Engineer: A phenylalanine on one of the target's helices sits between two aromatic rings of our nanobody. The target is a nucleotidyltransferase domain-containing protein, with this sequence: MDKHLSKTDCFSGYPKEISDIVSKLKEFYKPEMVILFGSWARGDYSEGSDVDFLIVKRTKRRPLWRRVDVRRIVGTDIPMDVVVYTPREFEELQKSGSAFLKDVLKEGKILYEKG

The starting nanobody, numbered sequentially along its chain, is: QVQLVESGGGPVEAGGSLRLSCAASGRTEEIRSMAWFRQAPGKEREFLSVLRWFNGATSIADSVKGRFTMSRDPAKITVYLQMNGLKPEDTAVYYCAALTIFGFSGLRDEEKYDDWGQGTQVTVSS

The two are predicted to dock like this:
Amino acid sequence: MDKHLSKTDCFSGYPKEISDIVSKLKEFYKPEMVILFGSWARGDYSEGSDVDFLIVKRTKRRPLWRRVDVRRIVGTDIPMDVVVYTPREFEELQKSGSAFLKDVLKEGKILYEKG
Amino acid sequence: QVQLVESGGGPVEAGGSLRLSCAASGRTEEIRSMAWFRQAPGKEREFLSVLRWFNGATSIADSVKGRFTMSRDPAKITVYLQMNGLKPEDTAVYYCAALTIFGFSGLRDEEKYDDWGQGTQVTVSS
Repeated sequence: MDKHLSKTDCFSGYPKEISDIVSKLKEFYKPEMVILFGSWARGDYSEGSDVDFLIVKRTKRRPLWRRVDVRRIVGTDIPMDVVVYTPREFEELQKSGSAFLKDVLKEGKILYEKG
Repeated sequence: QVQLVESGGGPVEAGGSLRLSCAASGRTEEIRSMAWFRQAPGKEREFLSVLRWFNGATSIADSVKGRFTMSRDPAKITVYLQMNGLKPEDTAVYYCAALTIFGFSGLRDEEKYDDWGQGTQVTVSS
């Protein structure tokens, strides 16, 4: 099965592979927020581009292990980069003017926010 | 910078209803949450409700739960406070506030919010 996502799918909404990832995160990881960013969020991705996620999650896990937790839950073959912040870390980075986070919030698409 | 303008206040008899509006302008794409507070004469500013902009989810203070409801119109970039069963104790200046970062705690604290309206007076007569 072809695991990459097409640009046509992005323009008509979230591709099935991305929505499947978000559904698993909602059900099994229970984050506060999931943001898609990078080329997939901009709509200028190419075949084989990584899907970039920023996740806000209440956790005491060290940053390295958060990526492992996410990858185990999602269990996908799709190339994926993940950054996970706690709510406190995410707020502090917003206040401090992190260049990375400014770019993510400018171009990113919020796929999930806990209600 | 987000500019906020409250409206819909005024005199009302006890048991009555009012709907307040807060229209946002300026850099409205930066809004992440909007909140209602009030300040009665001689009292500190009191949290009433907050709405998260992306999904419209609301939280309301226990003191007004069941009587007050917060909602929004995304097309007008406006939030509302529907106030039913008004009491003389609800007499206050009502303020709208906006938060332009994603916040996950302290949303009930007035210090969290940097952008404020000028307020609208609600006076409930007995």

How do they meet?

Analyst: The structures and changes in binding discussed here are all computed, not measured. That phenylalanine is the target's Phe90, and the binder's Phe102 and Phe104 lie against it from CDR3. In CDR2, the binder's Phe54, Asn55 and Ala57 meet the target's C-terminal strand and tail. Each round edits the parent, meaning the best design so far.

Engineer: What does G103D+F104L do?

Analyst: It is predicted to diminish binding greatly, leaving no reliable pose. The binder's Phe104 rests on the target's Glu32, Met33, Val56, Pro87 and Phe90, with backbone hydrogen bonds to Arg58 and Glu91. Leucine may underfill that space, while aspartate puts a negative charge where glycine grazes the target's Glu91.

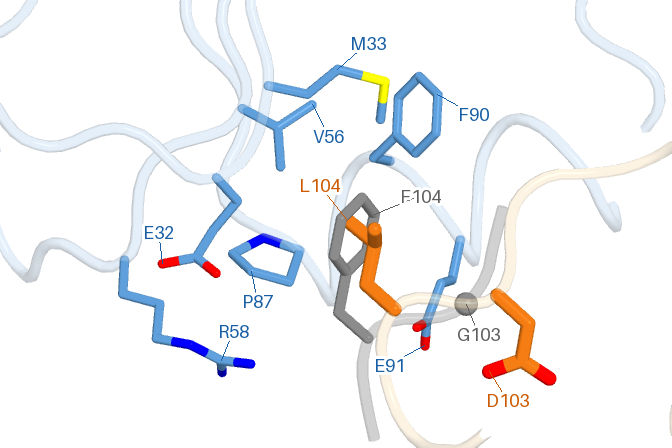
F104L and G103D near the target's Phe90 and Glu91, with old side chains gray, new ones orange and target residues blue. These views use one predicted model apiece and draw its polar contacts as dashes; the text counts only contacts that most of the models share.

Engineer: And F54Y+K112R?

Analyst: That is a predicted loss. In the binder, Tyr54 keeps the contact with the target's Ile110 and adds a hydrogen bond to its backbone, but gives up packing on Glu113. Arginine preserves the CDR3 lysine's salt bridge to the target's Glu91 and avoids its closeness to Lys95. These contacts don't clearly explain the loss.

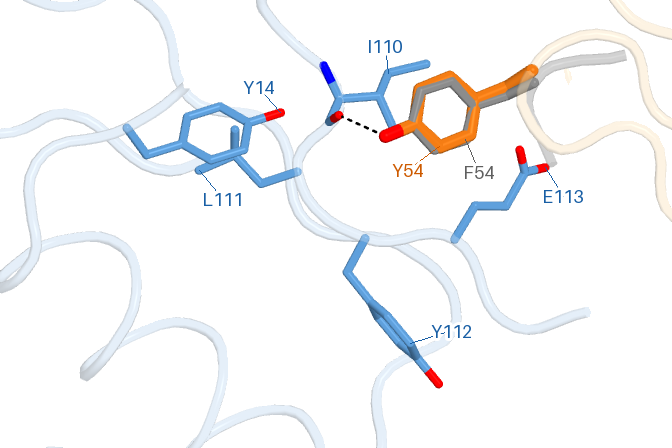
F54Y beside the target's Ile110, Tyr112 and Glu113.

Engineer: What about R32S+F54W?

Analyst: It comes out far behind in the prediction, with no dependable placement. The binder's Arg32, in CDR1, only brushes the target's Leu105. Tryptophan could be too bulky for the spot against the target's Ile110 and Glu113, though the arginine might also support the binder's loops.

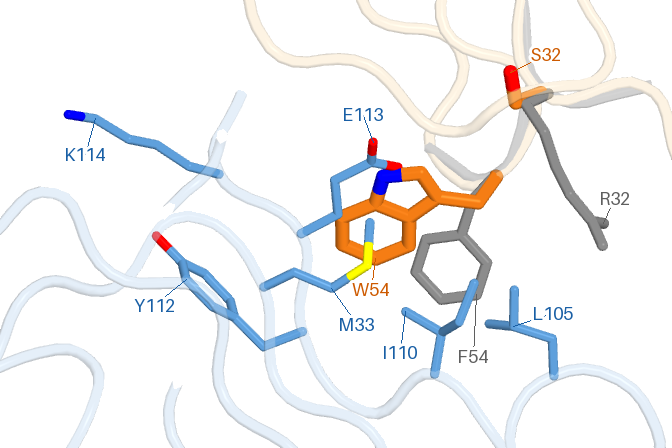
F54W and R32S overlaid on the parent's pose, near the target's Leu105, Ile110 and Glu113.

Engineer: How does I101Y+G103K+F104L fare?

Analyst: A large loss is predicted, and the complex is unresolved. The binder's Ile101 lies on the target's Gln94 and Lys95, where tyrosine needs more room. Lysine could complement the target's Glu91, but any benefit fails to rescue a variant that also loses the Phe104 ring.

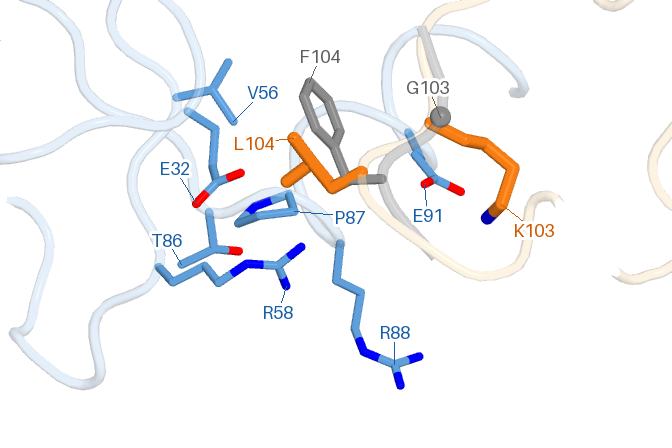
F104L and G103K overlaid on the parent's pose, near the target's Val56, Pro87 and Glu91.

Engineer: Take F104V+K112N.

Analyst: The pair is predicted to be strongly deleterious, with no trustworthy pose. Valine has little of phenylalanine's reach toward the target's Met33 and Val56, and uncharged asparagine cannot make a salt bridge to its Glu91.

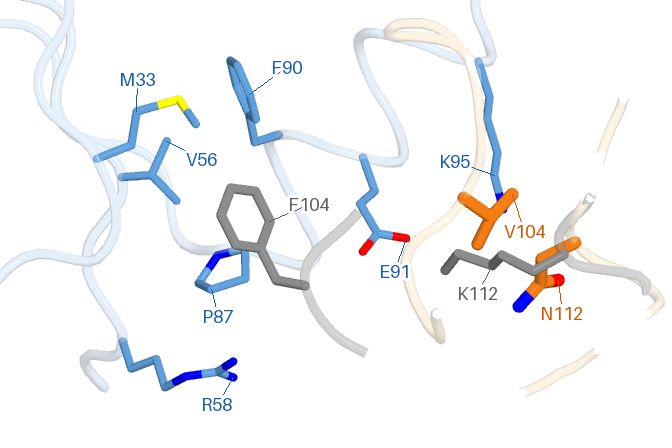
F104V and K112N overlaid on the parent's pose, near the target's Val56, Phe90 and Glu91.

Engineer: What happens with F102Y+F104Y+K112R?

Analyst: Predicted binding drops sharply, and the docking becomes uncertain. The binder's Phe102 nestles against the target's Met33, Phe90, Gln94, Leu105 and Ile110. Each tyrosine brings a hydroxyl into largely nonpolar surroundings, where it may lack room or a partner. The arginine edit prevents blaming the rings alone.

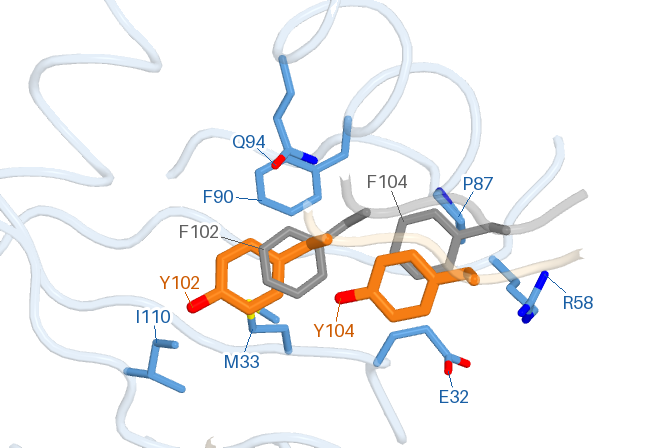
F104Y and F102Y among the target's Met33, Pro87, Phe90 and Ile110.

Engineer: And E30S+S33A+K112D?

Analyst: It falls far behind the parent in the prediction, without a settled pose. The binder's Glu30 and Ser33, in CDR1, make no lasting target contact. Aspartate in place of its Lys112 could turn attraction to the target's Glu91 into repulsion, although the CDR1 edits might alter loop shape.

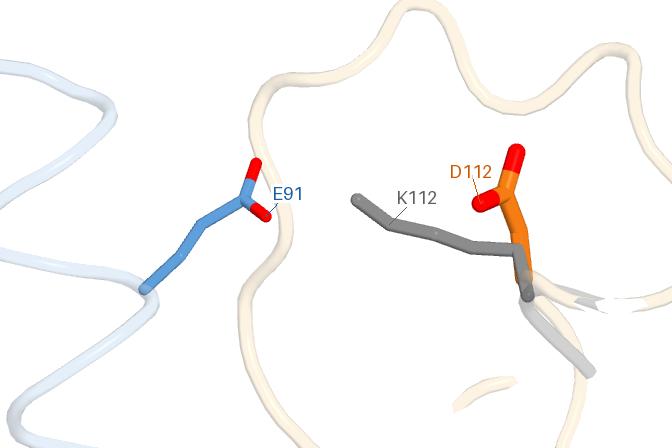
K112D overlaid on the parent's pose, beside the target's Glu91.

Engineer: What about N55S+I101T+G103L?

Analyst: This is predicted to boost binding, so it becomes the parent. The binder's Asn55 hydrogen-bonds to the backbone of the target's Glu113 and Lys114; serine instead packs against Glu113 and bonds to it through its own backbone. Thr101 keeps the target's Gln94 but leaves Lys95, and both Leu103 and Phe104 now lean on the target's Glu91.

Meanwhile, the binder's Phe102 stops packing on Gln94 and its Lys112 loses the salt bridge, so that bridge appears dispensable. Closer packing may drive the gain, but no single edit can claim it.

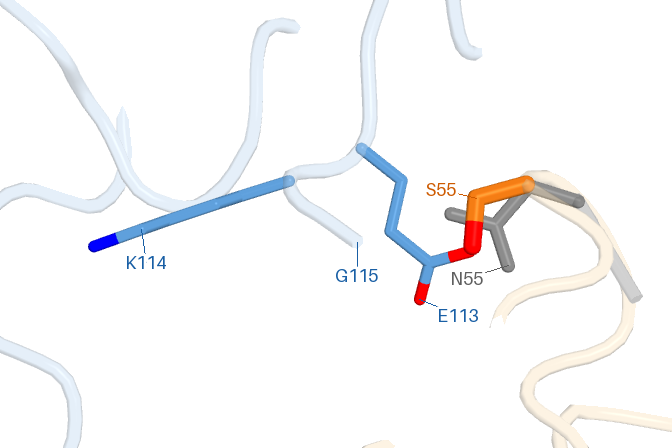
N55S beside the target's Glu113, Lys114 and Gly115.

Engineer: From that parent, what does R52Y+F102L+F104G do?

Analyst: It brings a steep predicted loss and no credible complex. Both rings against the target's Phe90 disappear, and glycine offers no side chain at all. Tyrosine also removes the positive charge of the binder's Arg52, in CDR2, which lies against the target's Glu113.

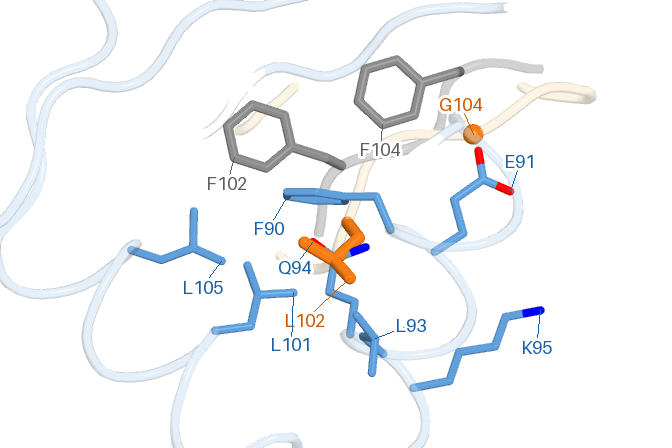
F104G and F102L overlaid on the parent's pose, near the target's Phe90, Gln94 and Leu105.

Engineer: And S55Y+A57G+F102V?

Analyst: It is predicted to diminish binding greatly, and the binder shifts. Val102 retains the target's Phe90 and Leu105 and the backbone bond to Gln94, but no longer reaches Met33 or Ile110. Tyr55 spreads over the target's Leu111, Tyr112 and Glu113 without serine's hydrogen bond, and Gly57 loses alanine's contact with the target's Gly115. The new surface contact apparently cannot repay these losses.

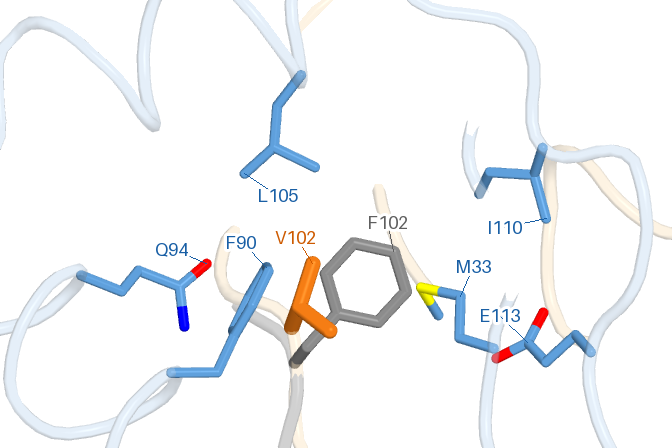
F102V among the target's Met33, Phe90, Leu105 and Ile110.

Engineer: How about F54Y+F104E?

Analyst: The prediction puts it far behind, with no convincing pose. Glutamate brings negative charge to a partly hydrophobic pocket bordered by the target's Glu32 and Glu91, a likely mismatch. The binder's Phe54, now against the target's Ile110, Tyr112 and Glu113, also gains a hydroxyl, as in an earlier predicted loss.

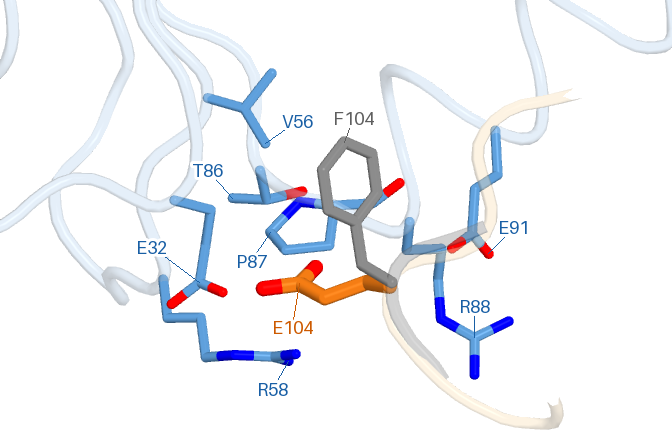
F104E overlaid on the parent's pose, near the target's Glu32, Arg58 and Glu91.

Engineer: What of F54Y+F102L+F104L?

Analyst: That is predicted to be highly deleterious, and no placement is reliable. Leucines keep CDR3 hydrophobic but lack broad, flat faces to lay against the target's Met33 and Phe90. Shape probably matters here, though Tyr54 clouds the comparison.

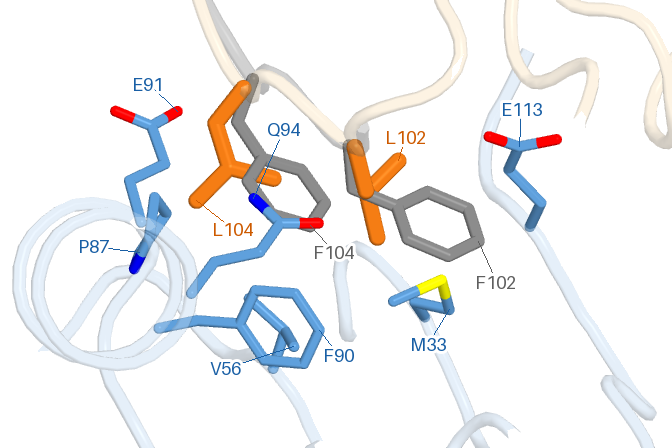
F104L and F102L overlaid on the parent's pose, near the target's Met33, Val56 and Phe90.

Engineer: And T101K+F104R?

Analyst: A large predicted loss follows, with the pose undetermined. Arginine might seem suited to the pocket's acidic rim, but would put charge against the target's Val56 and Phe90, near its Arg58. Lysine, replacing the threonine on the target's Gln94, could also be repelled by nearby Lys95.

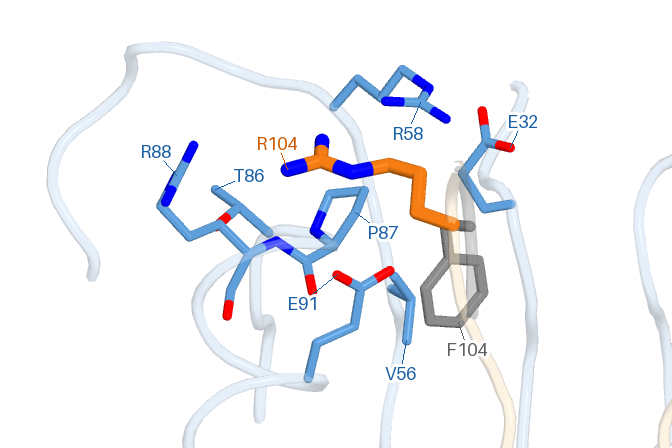
F104R overlaid on the parent's pose, near the target's Glu32, Val56 and Arg58.

Engineer: Consider F54N+F102M+F104L.

Analyst: Predicted binding falls a long way, and no clear complex emerges. Three of the binder's rings go at once. Asparagine is small and polar for covering the target's Ile110, while methionine and leucine probably fit around its Phe90 less snugly.

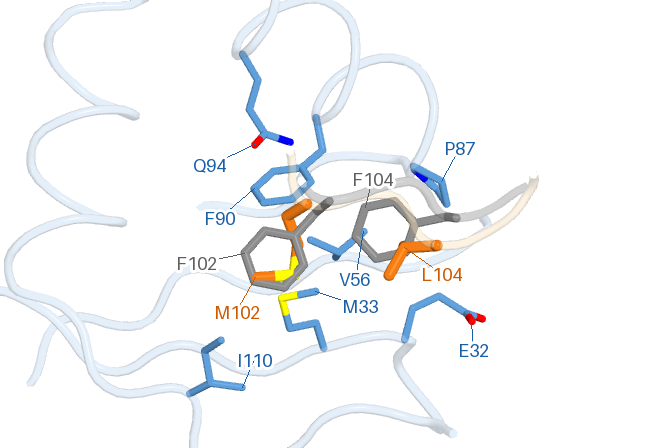
F104L and F102M among the target's Met33, Phe90 and Ile110.

Engineer: What does A57T+L103H do?

Analyst: It comes out behind in the prediction. Threonine still rests on the target's Gly115, but histidine hardly reaches Glu91, where leucine packs. The binder's Ser55 also loses its backbone bond to the target's Glu113. Loosening in either loop could account for the result.

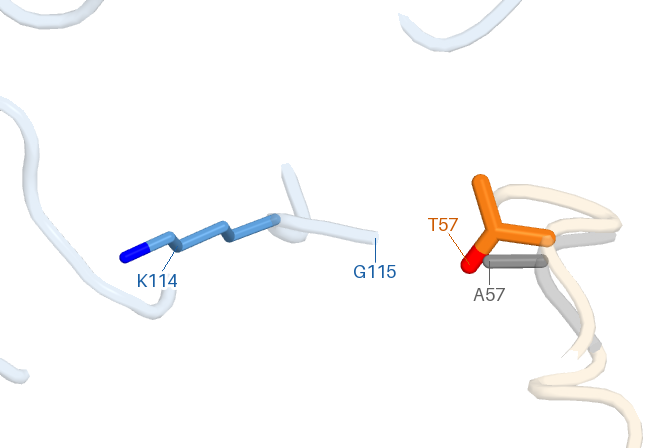
A57T beside the target's Lys114 and Gly115.

Engineer: And R52K+S105D?

Analyst: The pair is predicted to be beneficial and becomes the parent. Lys52 keeps arginine's packing on the target's Glu113 and adds a hydrogen bond to the Lys114 backbone. The binder's Ser105, which by now only skims the target's Glu91, becomes an aspartate that forms a salt bridge with the target's Arg58. These links seem to outweigh aspartate's closeness to the like-charged Glu91 and the packing lost by the binder's Thr101 and Leu103. Their separate contributions are unknown.

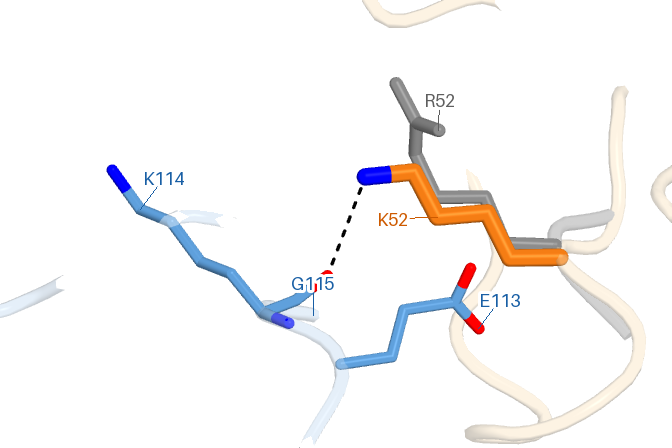
R52K beside the target's Glu113, Lys114 and Gly115.

Engineer: On that parent, what about F54M+T101H+F102K?

Analyst: It is a large predicted loss, lacking a dependable pose. Lysine puts charge where the binder's Phe102 meets the target's Met33, Phe90, Leu105 and Ile110, which is probably costly. Methionine also replaces the ring on Ile110, and histidine enlarges a residue that scarcely reaches the target's Gln94.

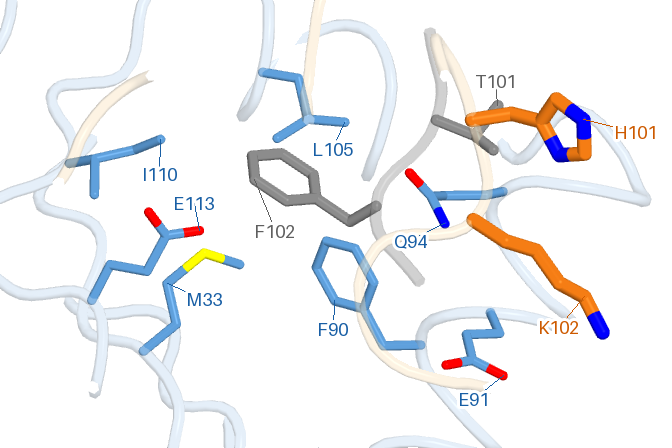
F102K and T101H overlaid on the parent's pose, near the target's Phe90, Gln94 and Leu105.

Engineer: Which design is best overall?

Analyst: The one carrying R52K+N55S+I101T+G103L+S105D. It is predicted to bind far better than the start, with moderate confidence in its modelled interface. Its sequence is: QVQLVESGGGPVEAGGSLRLSCAASGRTEEIRSMAWFRQAPGKEREFLSVLKWFSGATSIADSVKGRFTMSRDPAKITVYLQMNGLKPEDTAVYYCAALTTFLFDGLRDEEKYDDWGQGTQVTVSS

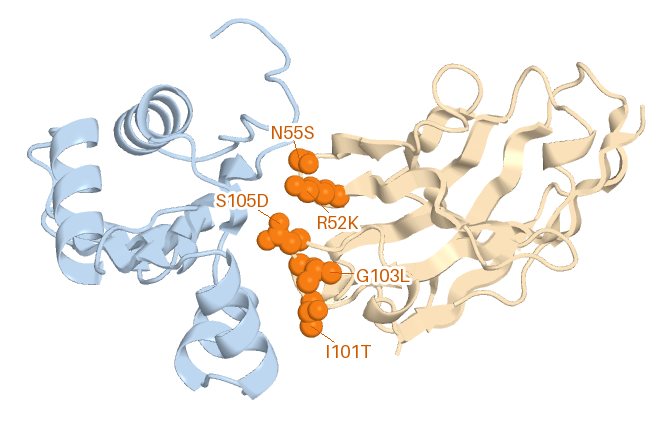
The final complex, with the target pale blue, the binder pale orange and side chains that differ from the start as orange spheres.

Engineer: So what does this target want from a binder?

Analyst: The predictions favor phenylalanines at binder positions 102 and 104, covering the target's hydrophobic patch around Met33 and Phe90, and another at 54 against its Ile110. Every variant replacing one of them comes out behind, although each carries other edits too.

Around that core, they favor polar partners and compact side chains: lysine at 52 for the target's Lys114 backbone, serine at 55 for its Glu113, alanine at 57 against its Gly115, and aspartate at 105 for its Arg58. Thr101 and Leu103 are retained in the binder but end up making little contact. The predictions argue against shrinking or enlarging the three rings, or replacing them with polar or charged side chains.